Q: An arginine on one of the target's helices meets an antibody's tryptophan, aspartate and lysine all at once. The target is a tyrosine specific protein phosphatases domain-containing protein from the Terrabacteria group, possibly a single domain of it, and the binder is an Fv, numbered sequentially along each chain.

Target: MKEIYHDIFIGNERDYYEIQRENNWAVLHCCKHPFHCQFVGYRGNLPSTHPDYALKRIENEMALNLVDMDRFSENYLNFNRDMFTTAFSFLDEYRLQGYKILIHCNQGESRAPTIGLLYIARLGTFEYADFDTSVQKLRKMYPAYMPKRNIFLTVKSLWRDFVQNSAEEVNT

Starting Fv: VH: QVQLKESGPDLVQPSQTLSLTCTVSGFSVTSSPIHWVRQPPGKGLEWVGTLWSDGKADYNSALKSRLSISRDTSKNQVFLKLSSLETEDTAMYYCTRIEYNEIEGDEKNYWGQGTSVTVSS VL: DIQMTQTTSSLSASLGDRVTFSCRASQDIRKYLNWYQQKPDGTVKLLIFYASSLVSGVPSRFSGSGSGTDYSLTIANLEQEDFATYFCQQFYGGIQTFGSGTKLEIK

This is the structural model for those sequences.
Amino acid sequence: MKEIYHDIFIGNERDYYEIQRENNWAVLHCCKHPFHCQFVGYRGNLPSTHPDYALKRIENEMALNLVDMDRFSENYLNFNRDMFTTAFSFLDEYRLQGYKILIHCNQGESRAPTIGLLYIARLGTFEYADFDTSVQKLRKMYPAYMPKRNIFLTVKSLWRDFVQNSAEEVNT
Amino acid sequence: QVQLKESGPDLVQPSQTLSLTCTVSGFSVTSSPIHWVRQPPGKGLEWVGTLWSDGKADYNSALKSRLSISRDTSKNQVFLKLSSLETEDTAMYYCTRIEYNEIEGDEKNYWGQGTSVTVSS
Amino acid sequence: DIQMTQTTSSLSASLGDRVTFSCRASQDIRKYLNWYQQKPDGTVKLLIFYASSLVSGVPSRFSGSGSGTDYSLTIANLEQEDFATYFCQQFYGGIQTFGSGTKLEIK
């Protein structure tokens, strides 16, 4: 795993299991399989009317209903905005108590690094105001970064909603 | 379709090194973890180790000092090496995988047929 | 290491019966527990993941429950194919440990 900001780490599924027995962590699982499925208790697809459809929290851990895919759709931008808003509030709760934060997905290459970048950019420094520049900074510190098109364009489209003083407008 | 097939010697001597191969088809060895599990005759299942998608391995603590798990991504193969063999290492050896279908949201657990290994002097 | 205890080595039951298998962890494993079926021919199949989630294609007469250190597998309305050995397996912290297994035998 990689520390991308003070006490904020990105990684893969193995990185989660490595810290799972340690105290003073909060974890964001950026993956439907296996964690959202496990946390809610389902297989296959959950109905969109289910109260835990987007995310489920169990104590210091939250699992997101995210699948790593290439196809981008603007129809999910509001859904993803609401999901990330709730997820980041959860991370803030623990970070402000001095907890270390792990944001992870299965491979640690796509979903988690992209969401992690959005989270640290939201924490409000001018060094992350521009999406494209922020991506280049992430690529330097995390060479494993290989985002799929959906999560990349989703976060690019939502950048202005989360990052104060962003220099880039959201395009649709 | 997805298949896992274990291969290697069926009879080895104590103090030798066991070398097993899991040949994988229908998916890449880099797309999900591969687990090694063994079963001594008349006994239960024992986890041997896991090779993660990033190529890092975790091992059963009792075997760790003698155990190495690696892969050849070009041949789509995972390897198990267990050195300083003891008669207690006699077991059926399996490689296993869980597949997640990201579109359908289904999961499947695949086991190889197993390969029998006897450690006898 | 986390130890998994299945104290009952065998159970006897009749077709149509309801049986419950027990599994205890040496510490809290936070529901990171699976149940496996091994048939007499050696074939192993995952039945339940994460304590209670039924795997695709597994009949609904199988169910799992538990939390903390204590976990159960229940089979309602036993059928001929259910006579097998059942293992619990923890995966908390990425290290796996199996229970010793409980064999279900026909009465």
């Amino acid at each position: 795993m990689k520390e991308i900001y003070h006490d904020i780490f990105i990684g893969n599924e193995r990185d989660y299991y490595e810290i799972q027995r340690e105290n003073n962590w909060a974890v964001l699982h950026c993956c439907k399989h296996p964690f959202h499925c496990q946390f809610v208790g389902y297989r296959g697809n959950l109905p969109s009317t289910h109260p835990d459809y987007a995310l489920k929290r169990i104590e210091n851990e939250m699992a997101l209903n995210l699948v790593d895919m290439d196809r981008f759709s603007e129809n999910y931008l509001n859904f993803n905005r609401d999901m990330f808003t709730t997820a980041f509030s959860f991370l803030d709760e623990y970070r402000l108590q001095g907890y270390k934060i792990l944001i992870h997905c299965n491979q640690g290459e796509s979903r988690a690094p992209t969401i992690g970048l959005l989270y640290i950019a939201r924490l409000g420094t001018f060094e992350y105001a521009d999406f494209d520049t922020s991506v280049q900074k992430l690529r330097k510190m995390y060479p494993a970064y290989m985002p799929k098109r959906n999560i990349f364009l989703t976060v690019k489209s939502l950048w202005r909603d989360f990052v104060q003083n962003s220099a880039e407008e959201v395009n649709t | 379709q997805v298949q896992l097939k274990e291969s290697g010697p069926d009879l080895v001597q104590p103090s030798q090194t066991l070398s097993l191969t899991c040949t994988v088809s229908g998916f890449s060895v880099t797309s999900s973890p591969i687990h090694w599990v063994r079963q001594p005759p008349g006994k239960g299942l024992e986890w041997v180790g896991t090779l993660w998608s990033d190529g890092k391995a975790d091992y059963n603590s009792a075997l760790k000092s003698r155990l190495s798990i690696s892969r050849d991504t070009s041949k789509n193969q995972v390897f198990l090496k267990l050195s300083s063999l003891e008669t207690e290492d006699t077991a059926m050896y399996y490689c296993t995988r869980i597949e997640y279908n990201e579109i359908e949201g289904d999961e499947k657990n695949y086991w190889g047929q197993g390969t029998s290994v006897t450690v006898s002097s | 290491d986390i130890q998994m205890t299945q104290t009952t080595s065998s159970l006897s039951a009749s077709l149509g019966d309801r049986v419950t298998f027990s599994c205890r962890a040496s510490q809290d494993i936070r529901k990171y527990l699976n149940w496996y079926q091994q048939k007499p021919d050696g074939t192993v199949k995952l039945l339940i993941f994460y304590a209670s989630s039924l795997v695709s294609g597994v009949p609904s007469r199988f169910s799992g429950s538990g939390s903390g250190t204590d976990y159960s597998l229940t089979i309602a309305n036993l059928e001929q194919e259910d006579f097998a050995t059942y293992f619990c397996q923890q995966f908390y912290g990425g290290i796996q440990t199996f229970g010793s297994g409980t064999k279900l035998e026909i009465k």

How do they meet?

A: Every structure and outcome here is an in silico prediction, not a measurement. That arginine, target Arg14, forms a salt bridge with heavy Asp58 and packs against heavy Trp52 and Lys56, despite the lysine's like charge. Light-chain aromatics cover target Tyr17, Gln20, Arg21 and Gln38, while heavy Tyr100 rests on target His33 and Pro34.

Q: What do heavy p.Glu104Gln and p.Gly105Leu do in CDR-H3?

A: The variant is expected to be a much weaker binder. Glu104 only brushes the target, but Gly105 makes a backbone-to-backbone hydrogen bond with target Gly44. No reliable pose emerges after the replacements. Leucine may crowd that close approach, though this pair cannot show it.

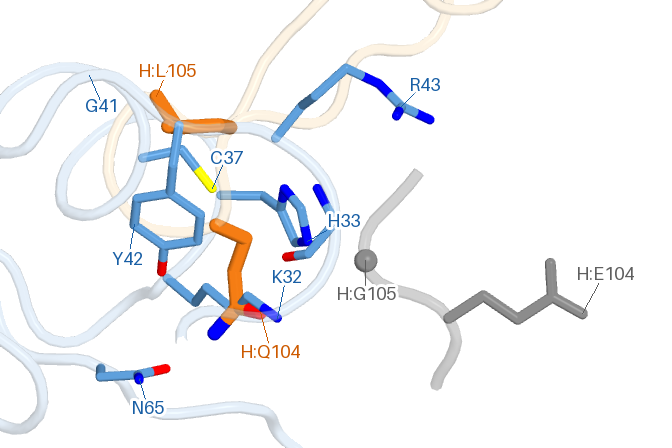
Heavy p.Glu104Gln and p.Gly105Leu, laid onto the earlier pose near target Arg43 and Gly44, with old side chains gray, new ones orange and target residues blue. Dashes in these pictures mark polar contacts in a single prediction; the text counts only contacts that most of the models share.

Q: And heavy p.Ile103Glu, in the same loop?

A: Predicted affinity increases, making this the running best. Both side chains merely graze target Asn45, so the contacts do not explain the gain. A charged group may suit an exposed position better than a hydrophobic one.

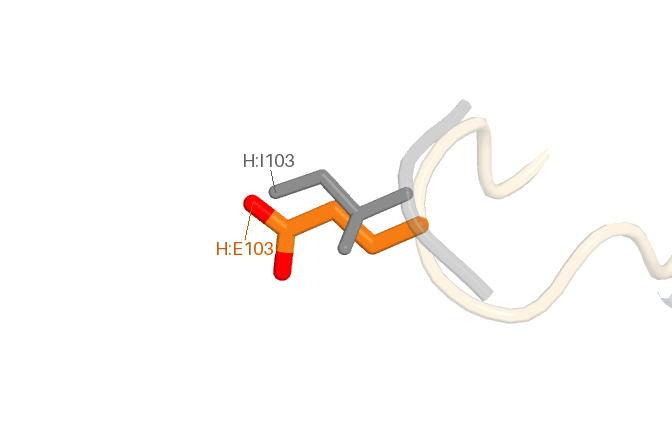
Heavy p.Ile103Glu, with no target residue near enough to draw.

Q: What about light p.Phe49Val in the framework and p.Tyr50Thr in CDR-L2?

A: The modelled interface deteriorates sharply. In the running best, Phe49 lies against target Pro34 and Tyr50 against target Gln38. Thr50 keeps its partner, but Val49 meets target Arg43 instead, and light Tyr32 shifts from target Tyr17 to Gln38. The smaller side chains probably cannot fill the space the rings occupy.

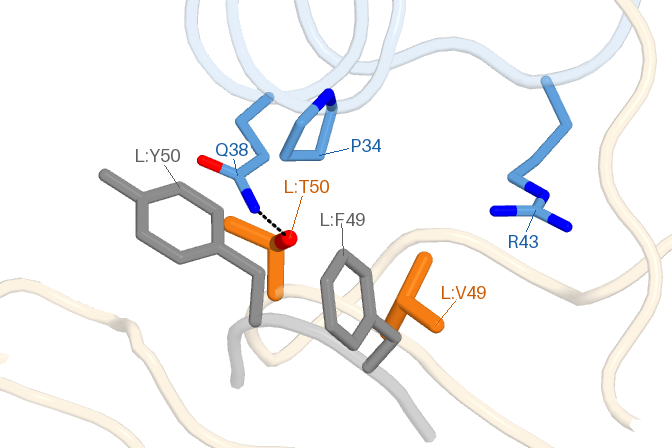
Light p.Phe49Val and p.Tyr50Thr beside target Pro34, Gln38 and Arg43.

Q: How do heavy p.Asp54Gln and p.Asp58Pro in CDR-H2 fare with light p.Phe49Tyr?

A: They are predicted to destabilize the complex greatly, and the Fv docks differently. Gln54 trades the aspartate's hydrogen bond to target Asn12 for packing on target Ile58. Pro58 loses the Arg14 salt bridge, and Tyr49 leaves Pro34 without finding a steady partner. Removing both acids near the arginine may contribute.

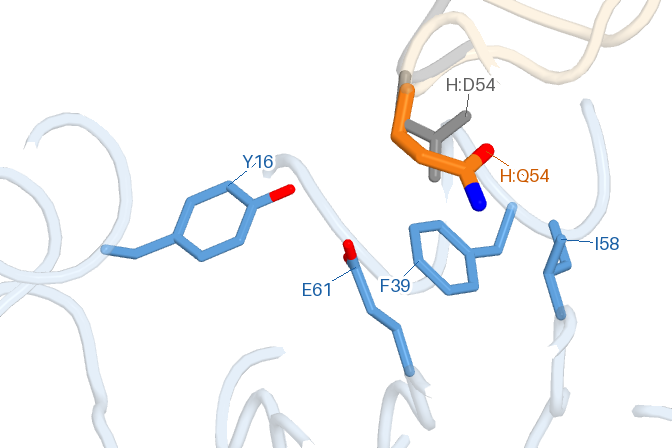
Heavy p.Asp54Gln near target Tyr16, Phe39, Ile58 and Glu61, with the old binder laid onto the new pose.

Q: What follows from heavy p.Asp58Asn, p.Tyr100Phe and p.Glu102Leu?

A: Predicted affinity decreases steeply. Beforehand, Asp58 pairs with target Arg14, while in CDR-H3 Tyr100 packs on target His33 and Pro34, and Glu102 on target Val67. The variant removes two charges and a hydroxyl and has no dependable pose, so the cost cannot be apportioned.

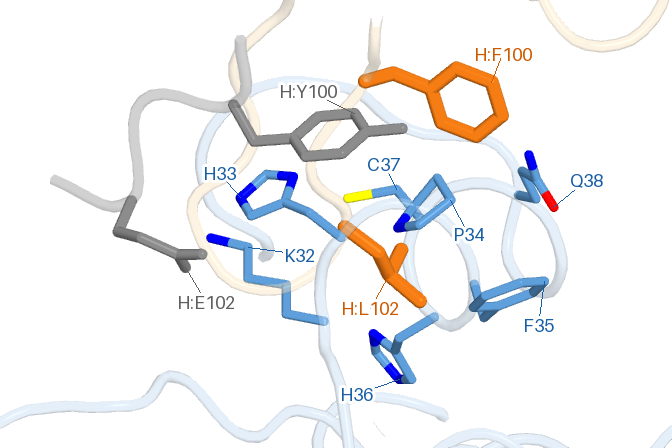
Heavy p.Glu102Leu and p.Tyr100Phe, laid onto the earlier pose near target His33 and Pro34.

Q: And heavy p.Lys56Ile and p.Glu102Gly, with light p.Ser56Gly in CDR-L2?

A: These are predicted to impair binding severely, leaving the pose uncertain. Isoleucine removes the like charge beside target Arg14, but any relief is evidently insufficient. Gly102 has no side chain to offer target Val67, and light Ser56 has only a glancing contact with target Arg43 to lose. The added glycines may also loosen their loops.

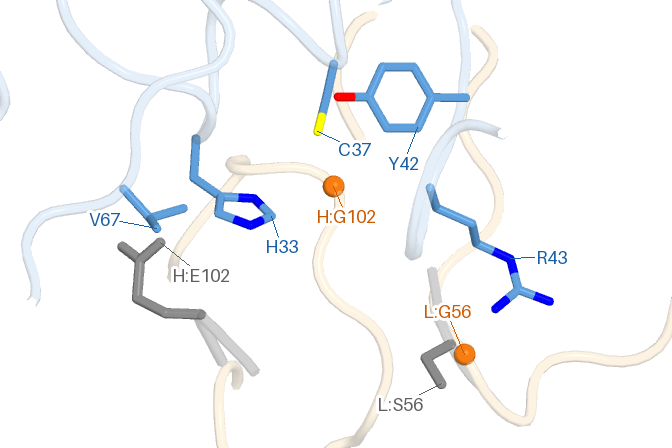
Heavy p.Glu102Gly and light p.Ser56Gly, laid onto the earlier pose near target Arg43 and Val67.

Q: What does heavy p.Glu104Gln do alone?

A: Predicted affinity is essentially unchanged, and the running best stays. Acid and amide alike just skim target Gly44. This points to Leu105 as the problem in the first variant, although position 103 now differs too.

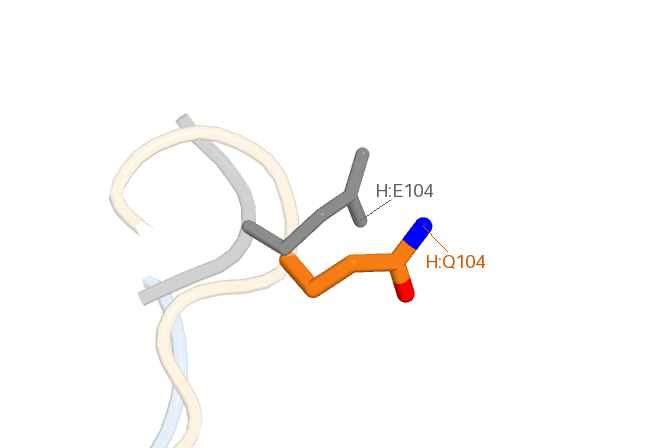
Heavy p.Glu104Gln, with no target residue within drawing range.

Q: How about heavy p.Asp58Glu with light p.Gly93Val in CDR-L3?

A: This is expected to be a far weaker binder, and its placement is unresolved. Glutamate keeps the charge that pairs with target Arg14 but lengthens its reach. Gly93 hydrogen-bonds to target Gln20 through its backbone, an arrangement that branched valine might disturb. Either replacement could be responsible.

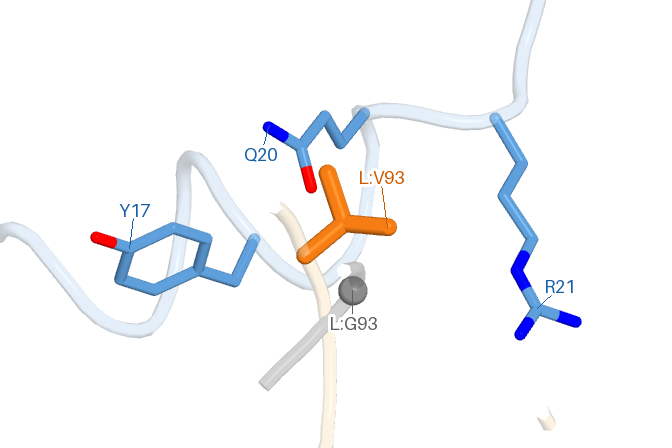
Light p.Gly93Val, laid onto the earlier pose beside target Tyr17, Gln20 and Arg21.

Q: And light p.Tyr32Trp in CDR-L1 with light p.Gly93Lys?

A: The modelled interface deteriorates badly. Tyr32 hydrogen-bonds to target Tyr16 and Gln20 and packs on Tyr17 and Gln20. Tryptophan, bulkier and without a hydroxyl, lies against target Phe35, Gln38 and Phe39 instead. Lys93 loses the backbone bond to Gln20, and light Tyr92 stops packing on Gln20 and Arg21. This patch seems to need a close fit.

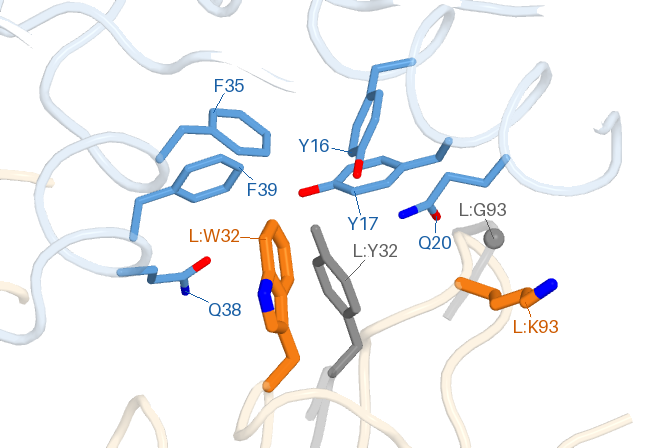
Light p.Tyr32Trp and p.Gly93Lys among target Tyr16, Tyr17, Gln20, Phe35, Gln38 and Phe39.

Q: What comes of heavy p.Pro33Arg in CDR-H1, heavy p.Ala57Pro in CDR-H2 and light p.Phe91Tyr in CDR-L3?

A: Together they are predicted to stabilize the complex, and all carry forward into the running best. Where Pro33 has no steady partner, arginine forms a salt bridge with target Glu13. Ala57 hardly reaches target Arg14, whereas Pro57 hydrogen-bonds to it through the backbone. Tyr91 preserves the packing on target Tyr17. Heavy Trp52 also gains contact with Glu13, and heavy Ser53 takes over from Ser31 in bonding to target Gln107. The new charge pair is a plausible contributor, but no replacement is isolated.

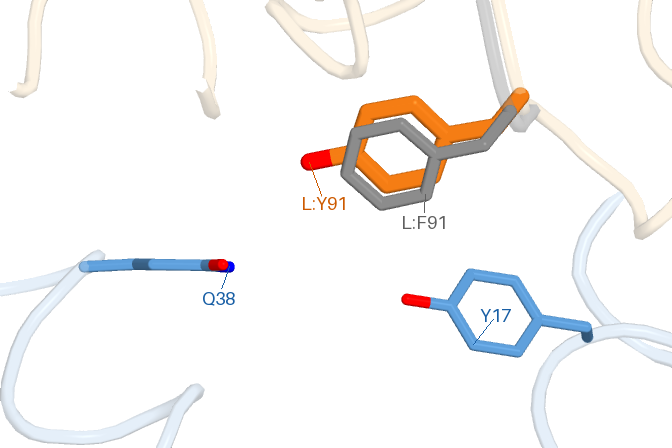
Light p.Phe91Tyr with target Tyr17 and Gln38.

Q: What about heavy p.Trp52Phe in CDR-H2 with heavy p.Gly105Ala?

A: Predicted affinity decreases greatly. Trp52 spans target Glu13, Arg14 and Tyr17, while the smaller phenylalanine retains only Arg14. Gly105 by now just skirts target His33, Arg43 and Gly44, and alanine only His33. Heavy Asp58 also nears the like-charged target Glu18. Light Tyr92 gains a backbone bond to target Arg21, apparently too little to compensate.

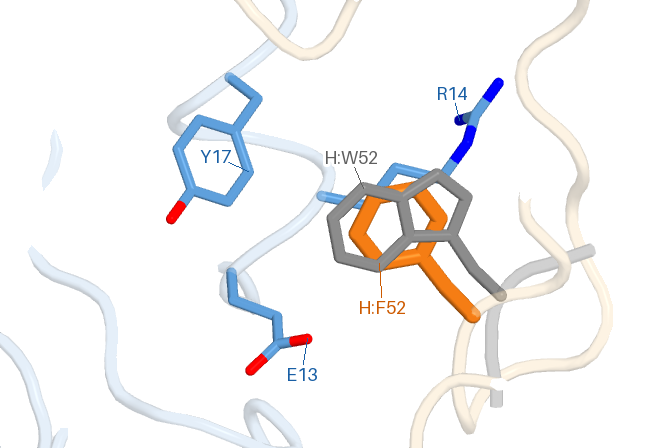
Heavy p.Trp52Phe against target Glu13, Arg14 and Tyr17.

Q: And heavy p.Asp54Ala and p.Gly105Arg, with light p.Leu54Ala in CDR-L2?

A: The combination is predicted to impair binding heavily, and yields no trustworthy pose. Heavy Ala54 cannot make the aspartate's side-chain bond to target Asn12, and Arg105 brings bulk and positive charge near target Arg43. Light Leu54 bonds to Arg43 through its backbone, which alanine could in principle still do.

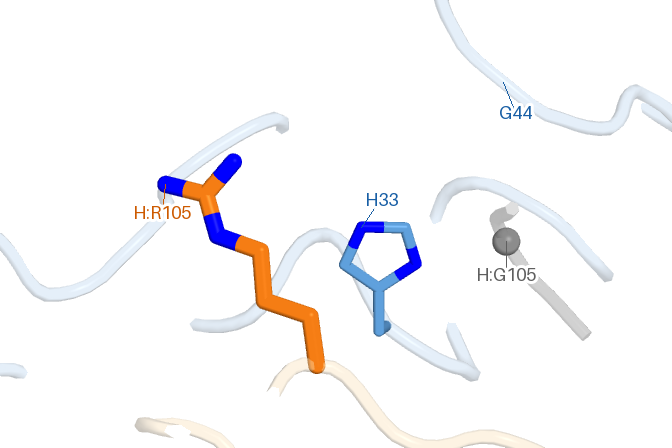
Heavy p.Gly105Arg, laid onto the earlier pose near target His33 and Gly44.

Q: How do heavy p.Asp58Ser and, in CDR-H3, heavy p.Glu99Asp fare?

A: The modelled interface improves, and this becomes the running best. Ser58 gives up the salt bridge to target Arg14, and heavy Pro57 loses its backbone bond there, but heavy Asp54 now packs on that arginine and pairs with its charge. Neither acid at position 99 has a steady target contact, so its share is unclear. Arg14 seems to accept an acidic partner from either position, which cautions against blaming earlier losses on removing Asp58 alone.

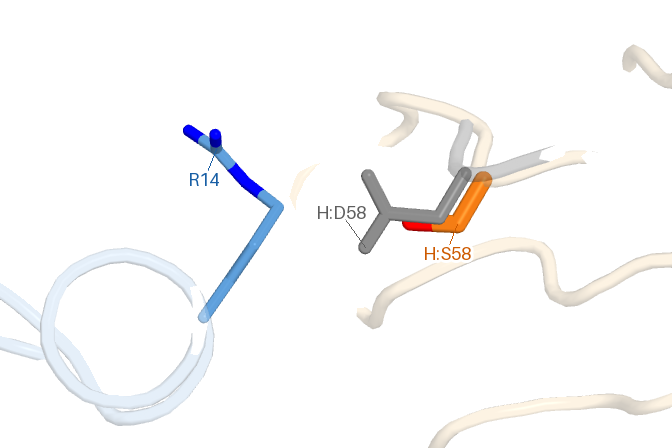
Heavy p.Asp58Ser beside target Arg14.

Q: What about heavy p.Trp52Asp with light p.Tyr50Arg?

A: They are predicted to destabilize the complex severely, with no convincing pose. Trp52 covers target Arg14 and Tyr17, and Tyr50 lies on target Gln38. Aspartate might complement the arginine's charge, but both replacements remove broad rings that probably supply needed packing.

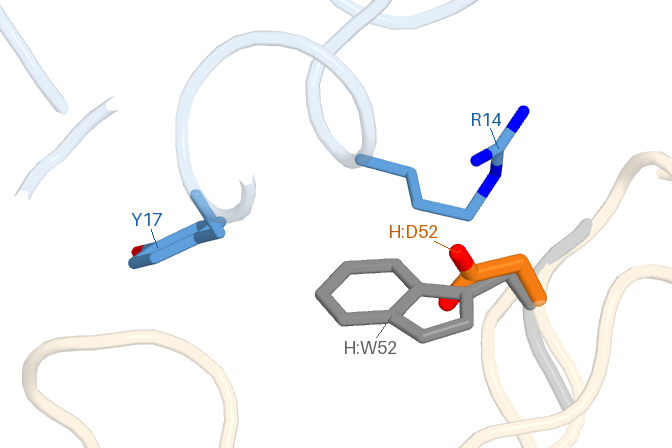
Heavy p.Trp52Asp, laid onto the earlier pose beside target Arg14 and Tyr17.

Q: Which design is best overall?

A: The one carrying heavy p.Pro33Arg, p.Ala57Pro, p.Asp58Ser, p.Glu99Asp and p.Ile103Glu with light p.Phe91Tyr. It is expected to be a much stronger binder than the start, and its interface is confidently modelled.

Final Fv: VH: QVQLKESGPDLVQPSQTLSLTCTVSGFSVTSSRIHWVRQPPGKGLEWVGTLWSDGKPSYNSALKSRLSISRDTSKNQVFLKLSSLETEDTAMYYCTRIDYNEEEGDEKNYWGQGTSVTVSS VL: DIQMTQTTSSLSASLGDRVTFSCRASQDIRKYLNWYQQKPDGTVKLLIFYASSLVSGVPSRFSGSGSGTDYSLTIANLEQEDFATYFCQQYYGGIQTFGSGTKLEIK

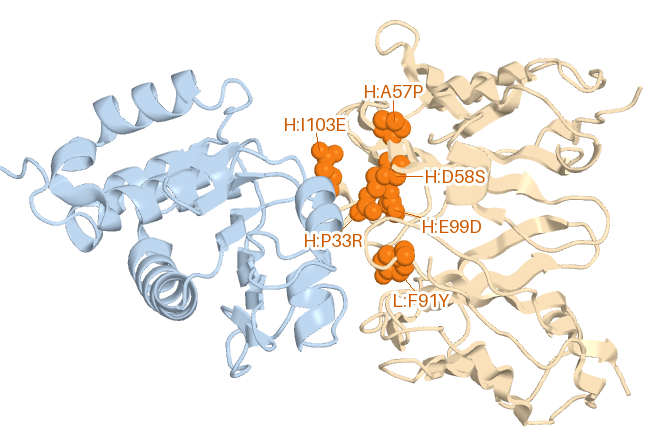
The whole final complex, target pale blue and binder pale orange, with side chains that differ from the start as orange spheres.

Q: What does this target want from a binder?

A: The predictions favor complementary charges around an aromatic core. Heavy Arg33, Asp54 and Glu102 pair with target Glu13, Arg14 and Arg111, and light Arg30 with target Glu61. Heavy Trp52 spreads across target Arg14 and Tyr17. Tyrosines supply further packing and hydrogen bonds: heavy Tyr100 at target His33 and Pro34, light Tyr32, Tyr91 and Tyr92 along target Tyr16, Tyr17, Gln20 and Arg21, and light Tyr50 on Gln38. Heavy Ser53 offers a small polar partner to target Gln107.

They disfavor shrinking the rings at heavy 52 or light 49 and 50, enlarging light Tyr32, removing the acids at heavy 54 and 102, and adding side chains at light Gly93 or heavy Gly105. Each of those warnings comes from combined replacements, so it is firmer for the combination than for any single position.